Designing a minibinder against a DUF6429 domain-containing protein

A tryptophan on a strand is the landmark of this site, which otherwise consists of helices and loops. The target is a DUF6429 domain-containing protein from Alphaproteobacteria, possibly a single domain of it, and the binder has 74 residues and faces the site with two helices. All structures and outcomes here are computed predictions, untested by experiment.

Target sequence: MTLDTDKIDDAALAILSLTLHDGDRVWKGIDWNITDRLFEKGLIYDPKNKTKSLSLTPEGIAHARAILAREFSKAE

Starting binder sequence: SEEEEDERLLDATFDGIEGVIKAALASAVVIISPEASEEAKARHREAFYRNVDLLKRLHELAGELMRRLREYRQ

Each variant is made from the running best, initially the starting binder, and compared with it. Edits always refer to the binder, and a slash joins edits made together.

1. What does Y49Q/L55F do in the binder's second helix? Result: The pair is expected to hurt a great deal. In the running best, binder Tyr49 hydrogen-bonds to the backbone of target Phe72, and binder Leu55 rests against target Leu18 and Thr19. The variant cannot be placed reliably on the target, so its contacts are unknown and neither edit can be singled out.

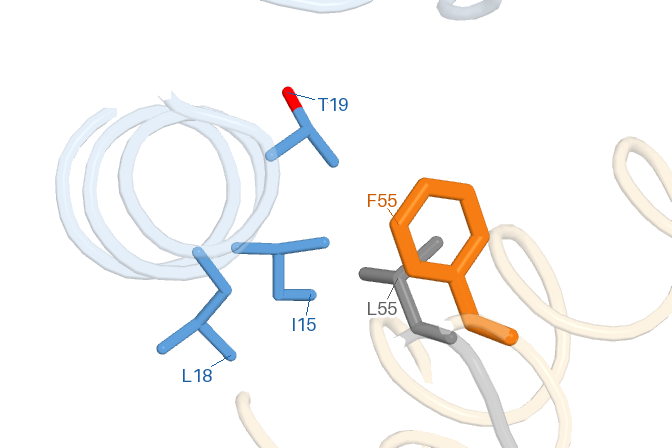
L55F is shown with the old side chain in gray, the new one in orange, and target Ile15, Leu18 and Thr19 in blue. These views use one predicted model apiece and draw its polar contacts as dashes; some don't hold up in repeat predictions, and the text doesn't count them.

2. How does D11E/I32L, in the first helix, fare? Result: It is expected to help, and both edits enter the running best. Binder Asp11 has no lasting contact, whereas Glu11 forms a salt bridge with target Lys52, plausibly because its extra carbon brings the charge within reach. Binder Leu32 meets target Lys7 and Phe72 just as isoleucine does. The salt bridge is a tempting explanation, but the edits are not tested separately.

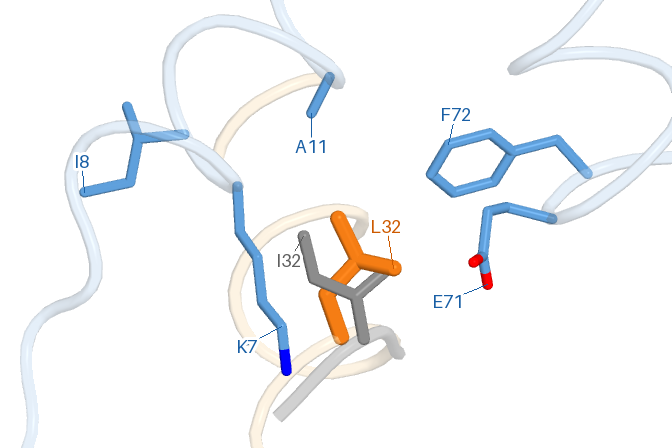
I32L is shown with target Lys7, Glu71 and Phe72.

3. What happens with L55Q, in the second helix? Result: This single edit is expected to hurt severely. Binder Leu55 lies against target Leu18 and Thr19, and with glutamine there is no dependable model of the complex. A polar amide is probably a poor substitute for a side chain that covers nonpolar surface. Leucine stays.

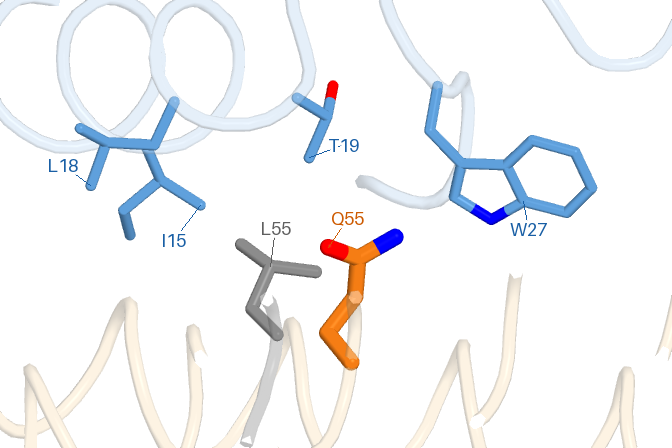
L55Q appears beside target Leu18, Thr19 and Trp27.

4. What is the effect of F14M, in the first helix? Result: The edit is expected to hurt and is dropped. Binder Phe14 contacts target Trp27 and Lys52, while methionine keeps only Trp27. The salt bridge from binder Glu11 to target Lys52 goes, as does the contact of binder Glu18 with target Gly29, although binder His59 gains a hydrogen bond to the backbone of target Leu20. The flat ring may help hold the lysine in position for its salt bridge.

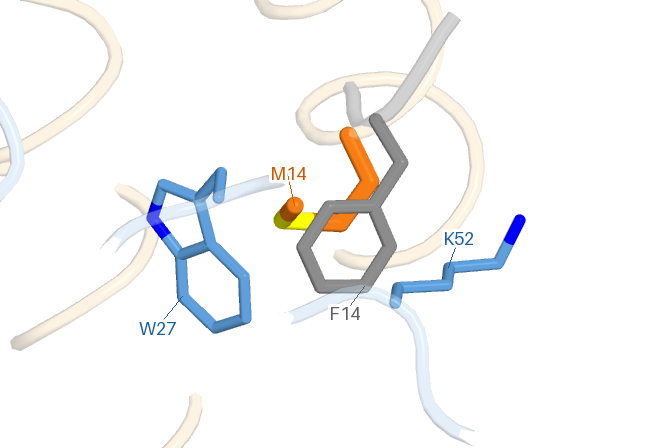
F14M is drawn with target Trp27 and Lys52.

5. How does the first helix take E18L/A24G? Result: Together the edits are expected to hurt badly, and neither is kept. Binder Leu18 retains glutamate's contact with target Gly29, but binder Gly24 only grazes target Ile15, where alanine sits snugly. Binder Leu25 also loses that isoleucine, and the salt bridge to target Lys52 disappears. Glycine removes a methyl group and tends to loosen helices, which may contribute, though its share is unknown.

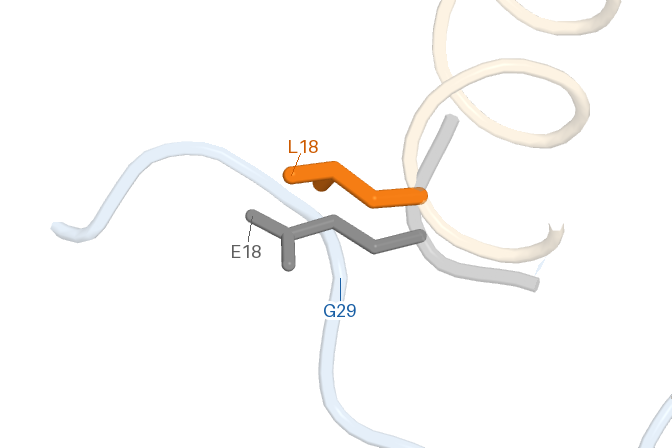
E18L is shown next to target Gly29.

6. What follows from I31H/E35Q, in the first helix and the loop after it? Result: This variant is expected to hurt and is set aside. Binder Ile31 brushes target Phe72, and histidine makes similarly faint contact with target Glu71 and Phe72. Binder position 35 trades a hydrogen bond to target Thr2 for packing against target Met1. These modest shifts do not clearly explain the outcome.

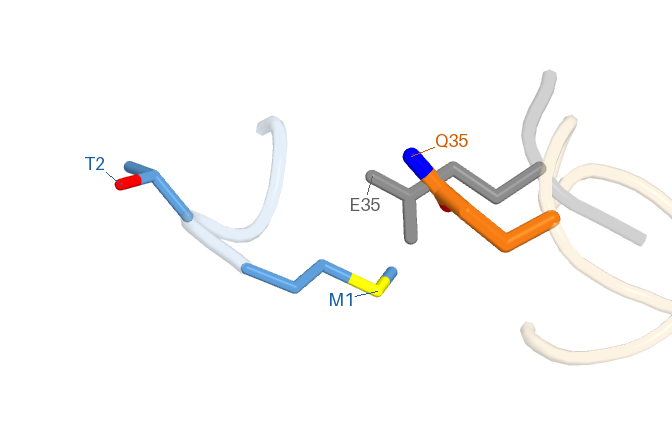
E35Q appears with target Met1 and Thr2.

7. What does Y49D/H59T do in the second helix? Result: It is expected to hurt greatly, so the running best stands. Binder Tyr49 hydrogen-bonds to the backbone of target Phe72 and Ser73 and leans on Phe72 and Lys74, while aspartate holds no stable contact. Binder His59 nestles among target Thr19, His21 and Trp27 and hydrogen-bonds to the tryptophan, while threonine merely skims Thr19 and Trp27. Both replacements seem too short, and a new hydrogen bond from binder Glu35 to the backbone of target Met1 does not compensate.

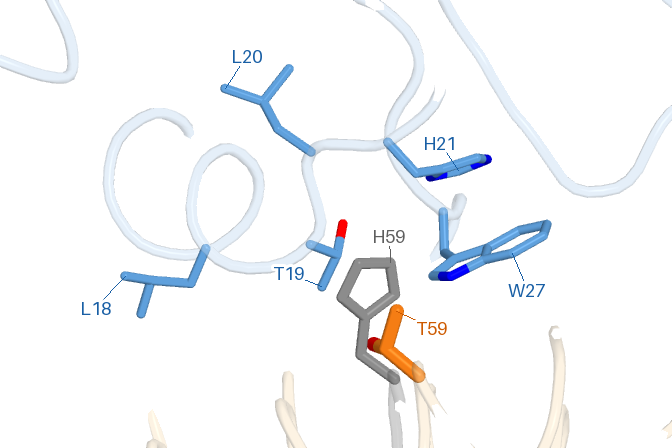
H59T is drawn with target Thr19, His21 and Trp27.

8. How does V29W, in the first helix, compare? Result: The tryptophan is expected to hurt, and valine remains. Binder Val29 makes only glancing contact with target Ile8, whereas the large ring lies against target Leu3 and Ile8. The contacts do not explain the loss, but they show that touching more of the target need not improve a design.

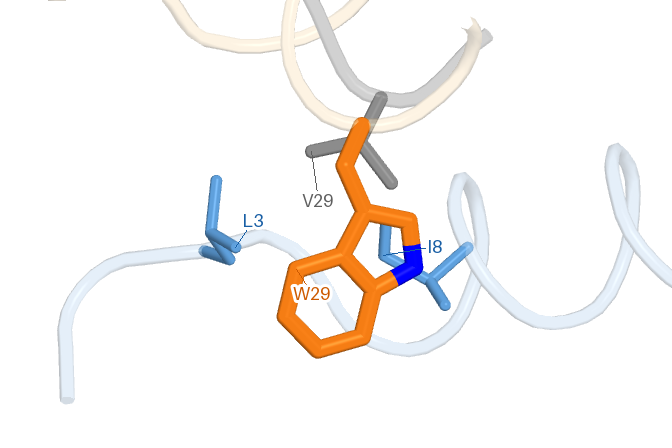
V29W is shown beside target Leu3 and Ile8.

9. What happens with H59Q, in the second helix? Result: This edit is expected to hurt. Glutamine keeps target Thr19 but gives up histidine's contacts with target His21 and Trp27, including the hydrogen bond to Trp27. Binder Ile17, Glu18 and Leu55 also lose their respective contacts with target Trp27, Gly29 and Leu18. The link to the tryptophan may therefore help seat both helices, and histidine is retained.

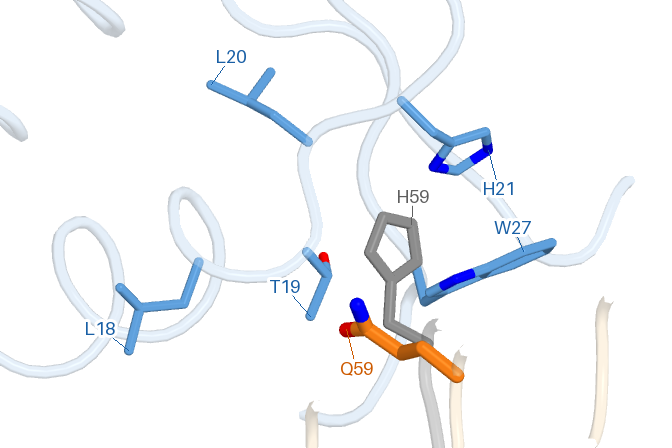
H59Q appears among target Thr19, His21 and Trp27.

10. What comes of L32W/E35L, where the first helix meets the loop? Result: The combination is expected to hurt and is not carried forward. Binder Trp32 keeps leucine's contacts with target Lys7 and Phe72 and adds Ala11, while binder Leu35 loses glutamate's hydrogen bond to target Thr2. Binder Ala28 comes away from target Phe72, and binder Tyr49 loses both its hydrogen bond to that residue and its contact with target Lys74. The bulky ring may crowd this corner, though it is not tested alone.

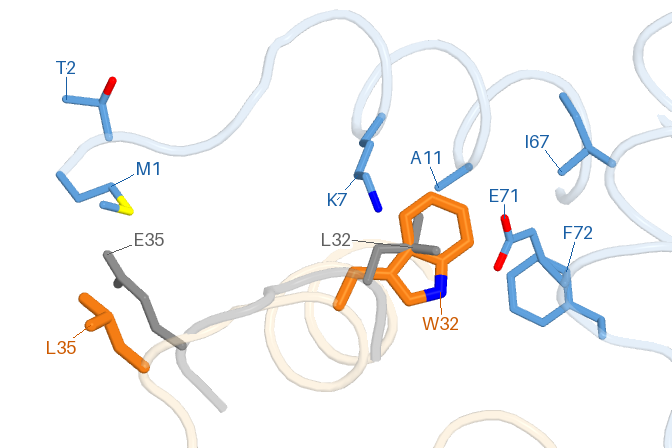
L32W/E35L is shown with target Met1, Thr2, Lys7, Ala11 and Phe72.

11. What does the loop edit E35H do? Result: It is expected to make little difference, and the running best is unchanged. Binder Glu35 hydrogen-bonds to target Thr2, and histidine rests on target Met1 instead. This suggests that neither that hydrogen bond nor the negative charge is essential.

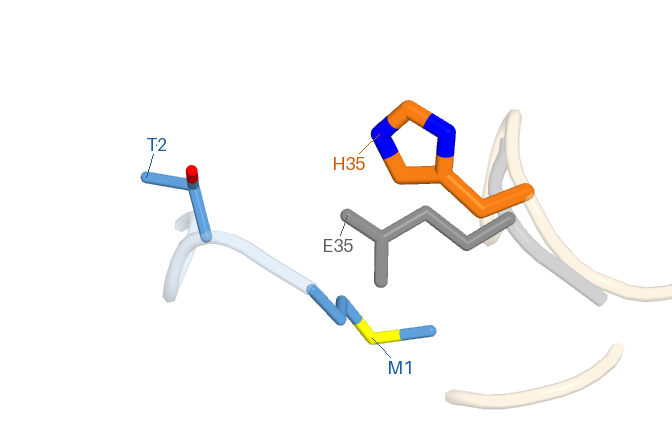
E35H is drawn beside target Met1 and Thr2.

12. How does L32D, in the first helix, fare? Result: Aspartate is expected to hurt a great deal, so leucine stays. Binder Leu32 sits against target Lys7 and Phe72, but aspartate scarcely reaches the lysine despite their opposite charges. Binder Glu18, Ala24 and Ala28 also lose target Gly29, Ile15 and Phe72, respectively. The position appears to need nonpolar bulk, which suits both an aromatic ring and the carbon chain of a lysine.

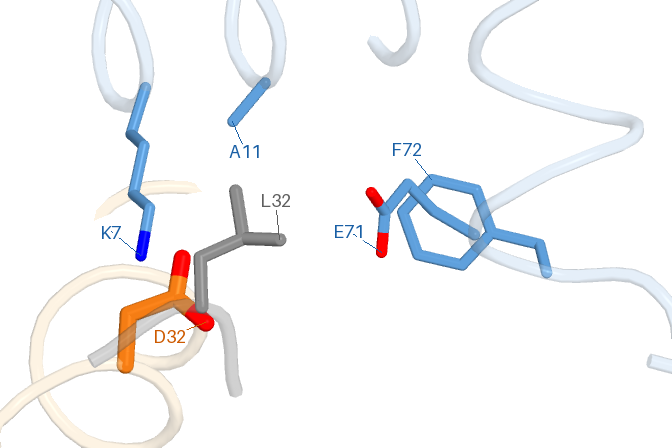
L32D appears with target Lys7, Ala11 and Phe72.

13. What is the effect of L55I, in the second helix? Result: The swap is expected to hurt and is not kept. Binder Leu55 reaches target Leu18 and Thr19, while isoleucine reaches only Leu18. The two side chains match in size and are both nonpolar, so shape probably matters: isoleucine branches closer to the backbone.

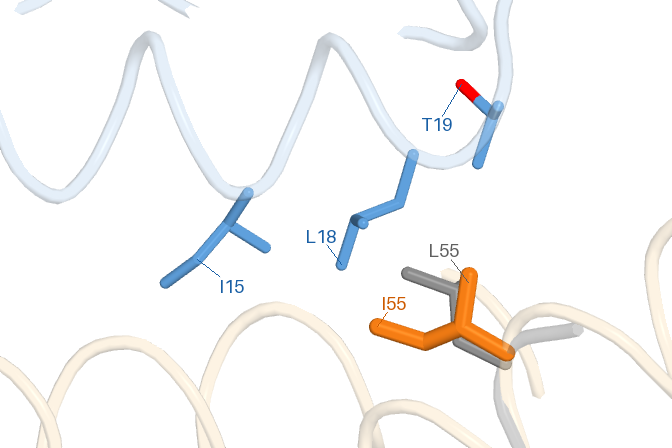
L55I is shown with target Ile15, Leu18 and Thr19.

14. What follows from E35W/L55H, in the loop and second helix? Result: These edits are expected to hurt severely and are dropped. In the running best, binder Glu35 hydrogen-bonds to target Thr2 and binder Leu55 covers target Leu18 and Thr19. The variant's placement is too uncertain to read contacts from. The outcome fits the sensitivity of position 55, although the loop edit may contribute.

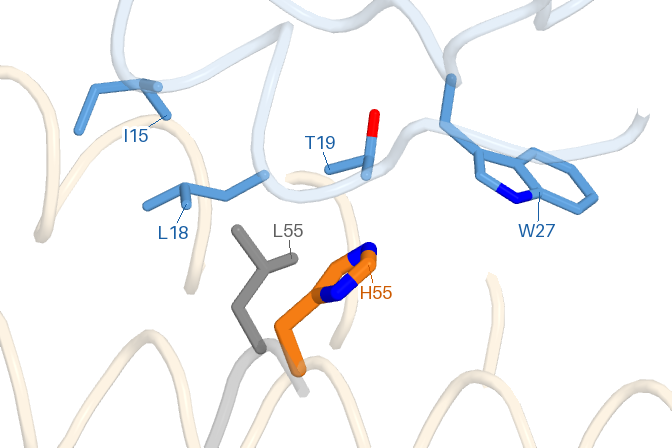
L55H is drawn with target Leu18, Thr19 and Trp27.

15. What happens with V52T, in the second helix? Result: The edit is expected to help a great deal and joins the running best. Binder Val52 and its replacement both rest against target Leu18. Threonine has nearly the shape of valine, with a hydroxyl in place of a methyl group. It might better suit a partly exposed position, but the contacts do not account for the gain.

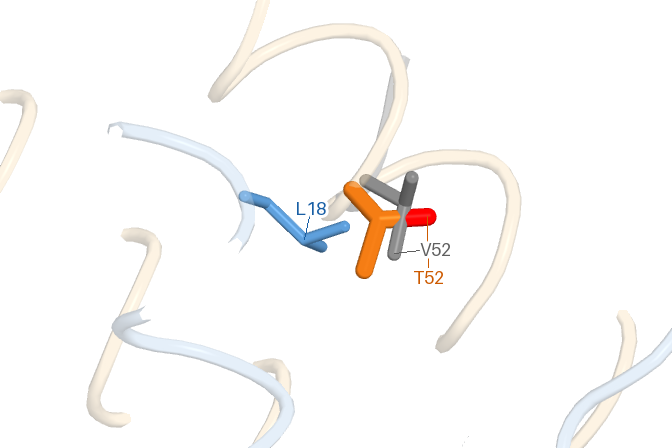
V52T appears next to target Leu18.

16. How does V20S/M66I, with an edit in each helix, compare? Result: The pair is expected to help, and both edits are carried forward. Binder position 20 has no persistent target contact as either valine or serine, and binder Ile66 lies against target Trp27 as methionine does. A less flexible side chain at the tryptophan could matter, as could a change within the binder, but the contacts settle neither possibility.

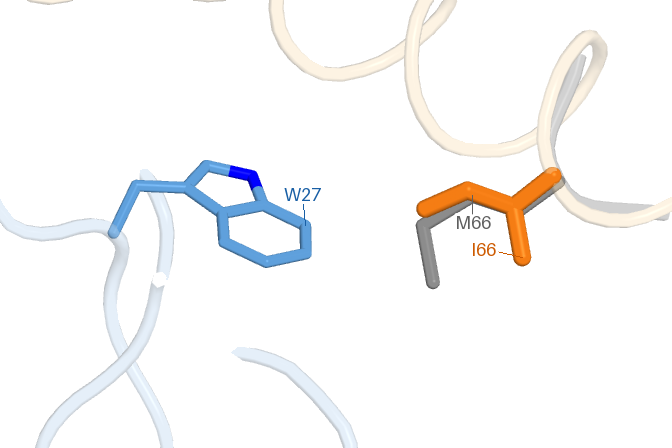
M66I is shown beside target Trp27.

17. What does F48A do in the second helix? Result: It is expected to hurt greatly, and phenylalanine remains. Binder Phe48 spans target Ile15 and Phe72, while alanine keeps hold of neither. Binder Ala28 and Ile31 also lose target Phe72, binder Leu25 exchanges target Ala11 for Ile30, and binder Leu32 picks up target Ile8. Removing the ring probably leaves a gap around which the first helix resettles.

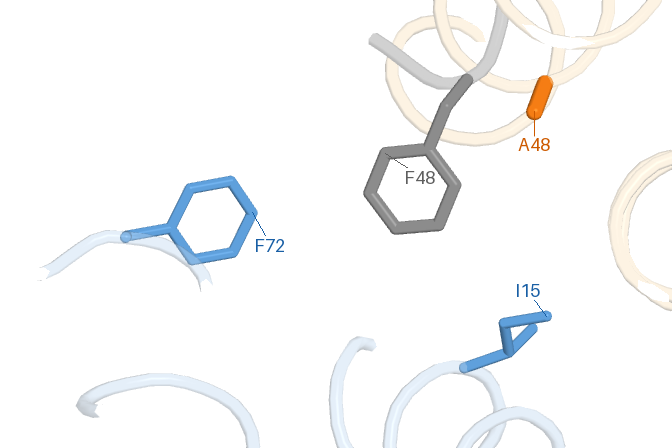
F48A is drawn with target Ile15 and Phe72.

18. What comes of I21M/H59D, across the two helices? Result: The net effect is expected to be about neutral, and neither edit is adopted. Binder Ile21 contacts target Ile15 and Gly29, to which methionine adds target Leu16, Trp27 and Ile30. Binder Asp59 loses histidine's contact with target His21 but keeps target Thr19 and Trp27, including the hydrogen bond. Both edits may be tolerated, or a gain from one may offset a loss from the other.

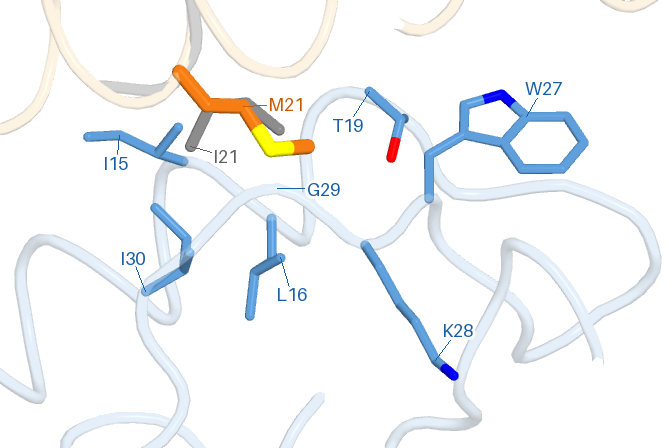
I21M appears among target Ile15, Leu16, Trp27, Gly29 and Ile30.

19. How does K22N/K56Q, with an edit in each helix, fare? Result: It is expected neither to help nor to hurt appreciably, so both lysines stay. Binder Lys22 just brushes target Gly29, whereas asparagine hydrogen-bonds to its backbone. Binder position 56 only grazes target Leu18 with either side chain. The new hydrogen bond may simply replace bonds to water, leaving little net benefit.

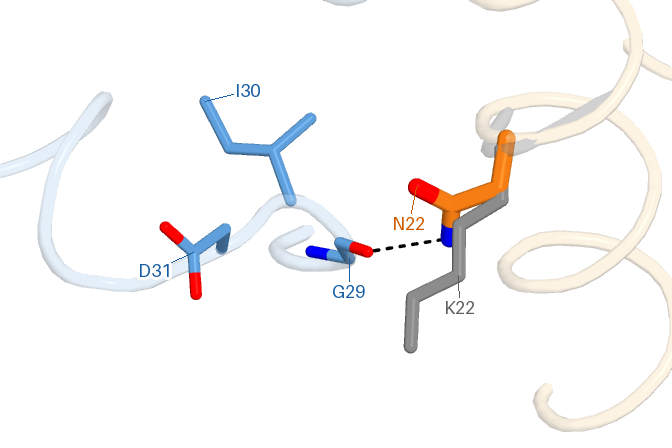
K22N is shown with target Gly29, Ile30 and Asp31.

The overall best is variant 16, which carries D11E/V20S/I32L/V52T/M66I. Together these edits are expected to help greatly relative to the start, and the interface is predicted with confidence.

Final binder sequence: SEEEEDERLLEATFDGIEGSIKAALASAVVILSPEASEEAKARHREAFYRNTDLLKRLHELAGELIRRLREYRQ

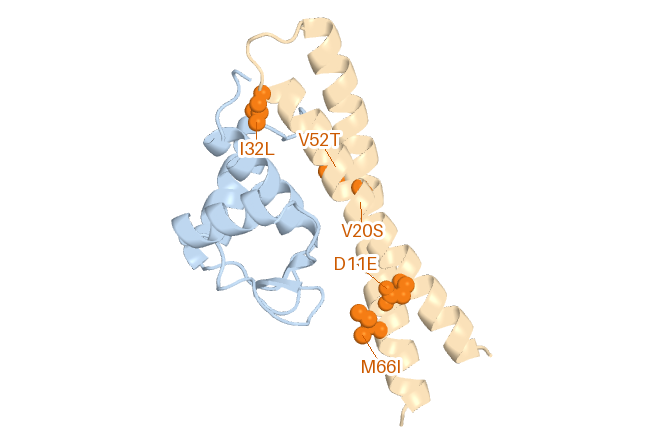
The whole final complex is shown with the target in pale blue, the binder in pale orange, and the side chains that differ from the start as orange spheres.

The predictions favor a binder that covers the target's nonpolar surface from Trp27, across Ile15 and Leu18, to Phe72. At the Phe72 end they favor an aromatic ring at binder position 48 and a medium-sized nonpolar side chain such as leucine at 32. Binder Tyr49 bonds to the target backbone there, and binder Ala24 fits against target Ile15, though both are changed only in paired edits. Binder Ile21 and Leu25 add further cover for that isoleucine. Against target Leu18, the preference is for threonine at binder position 52 and specifically leucine at 55.

Around target Trp27, the predictions favor phenylalanine at binder position 14 and a side chain at 59 that keeps the hydrogen bond to the tryptophan, as histidine does, with binder Ile17 and Ile66 supplying nonpolar contact. Binder Glu11 pairs with target Lys52 nearby. The evidence for binder Glu11, Ser20 and Ile66 comes from pairs of edits, while positions 22, 35 and 56 appear to allow some change.

The predictions advise against polar or differently shaped replacements at binder position 55, aspartate at 32, methionine at 14, glutamine at 59, and trimming Phe48 to alanine. Extra bulk near the end of the first helix, such as tryptophan at 29, is also disfavored. An added contact is not enough to mark an improvement, so the contacts that neighboring residues keep or lose deserve equal attention.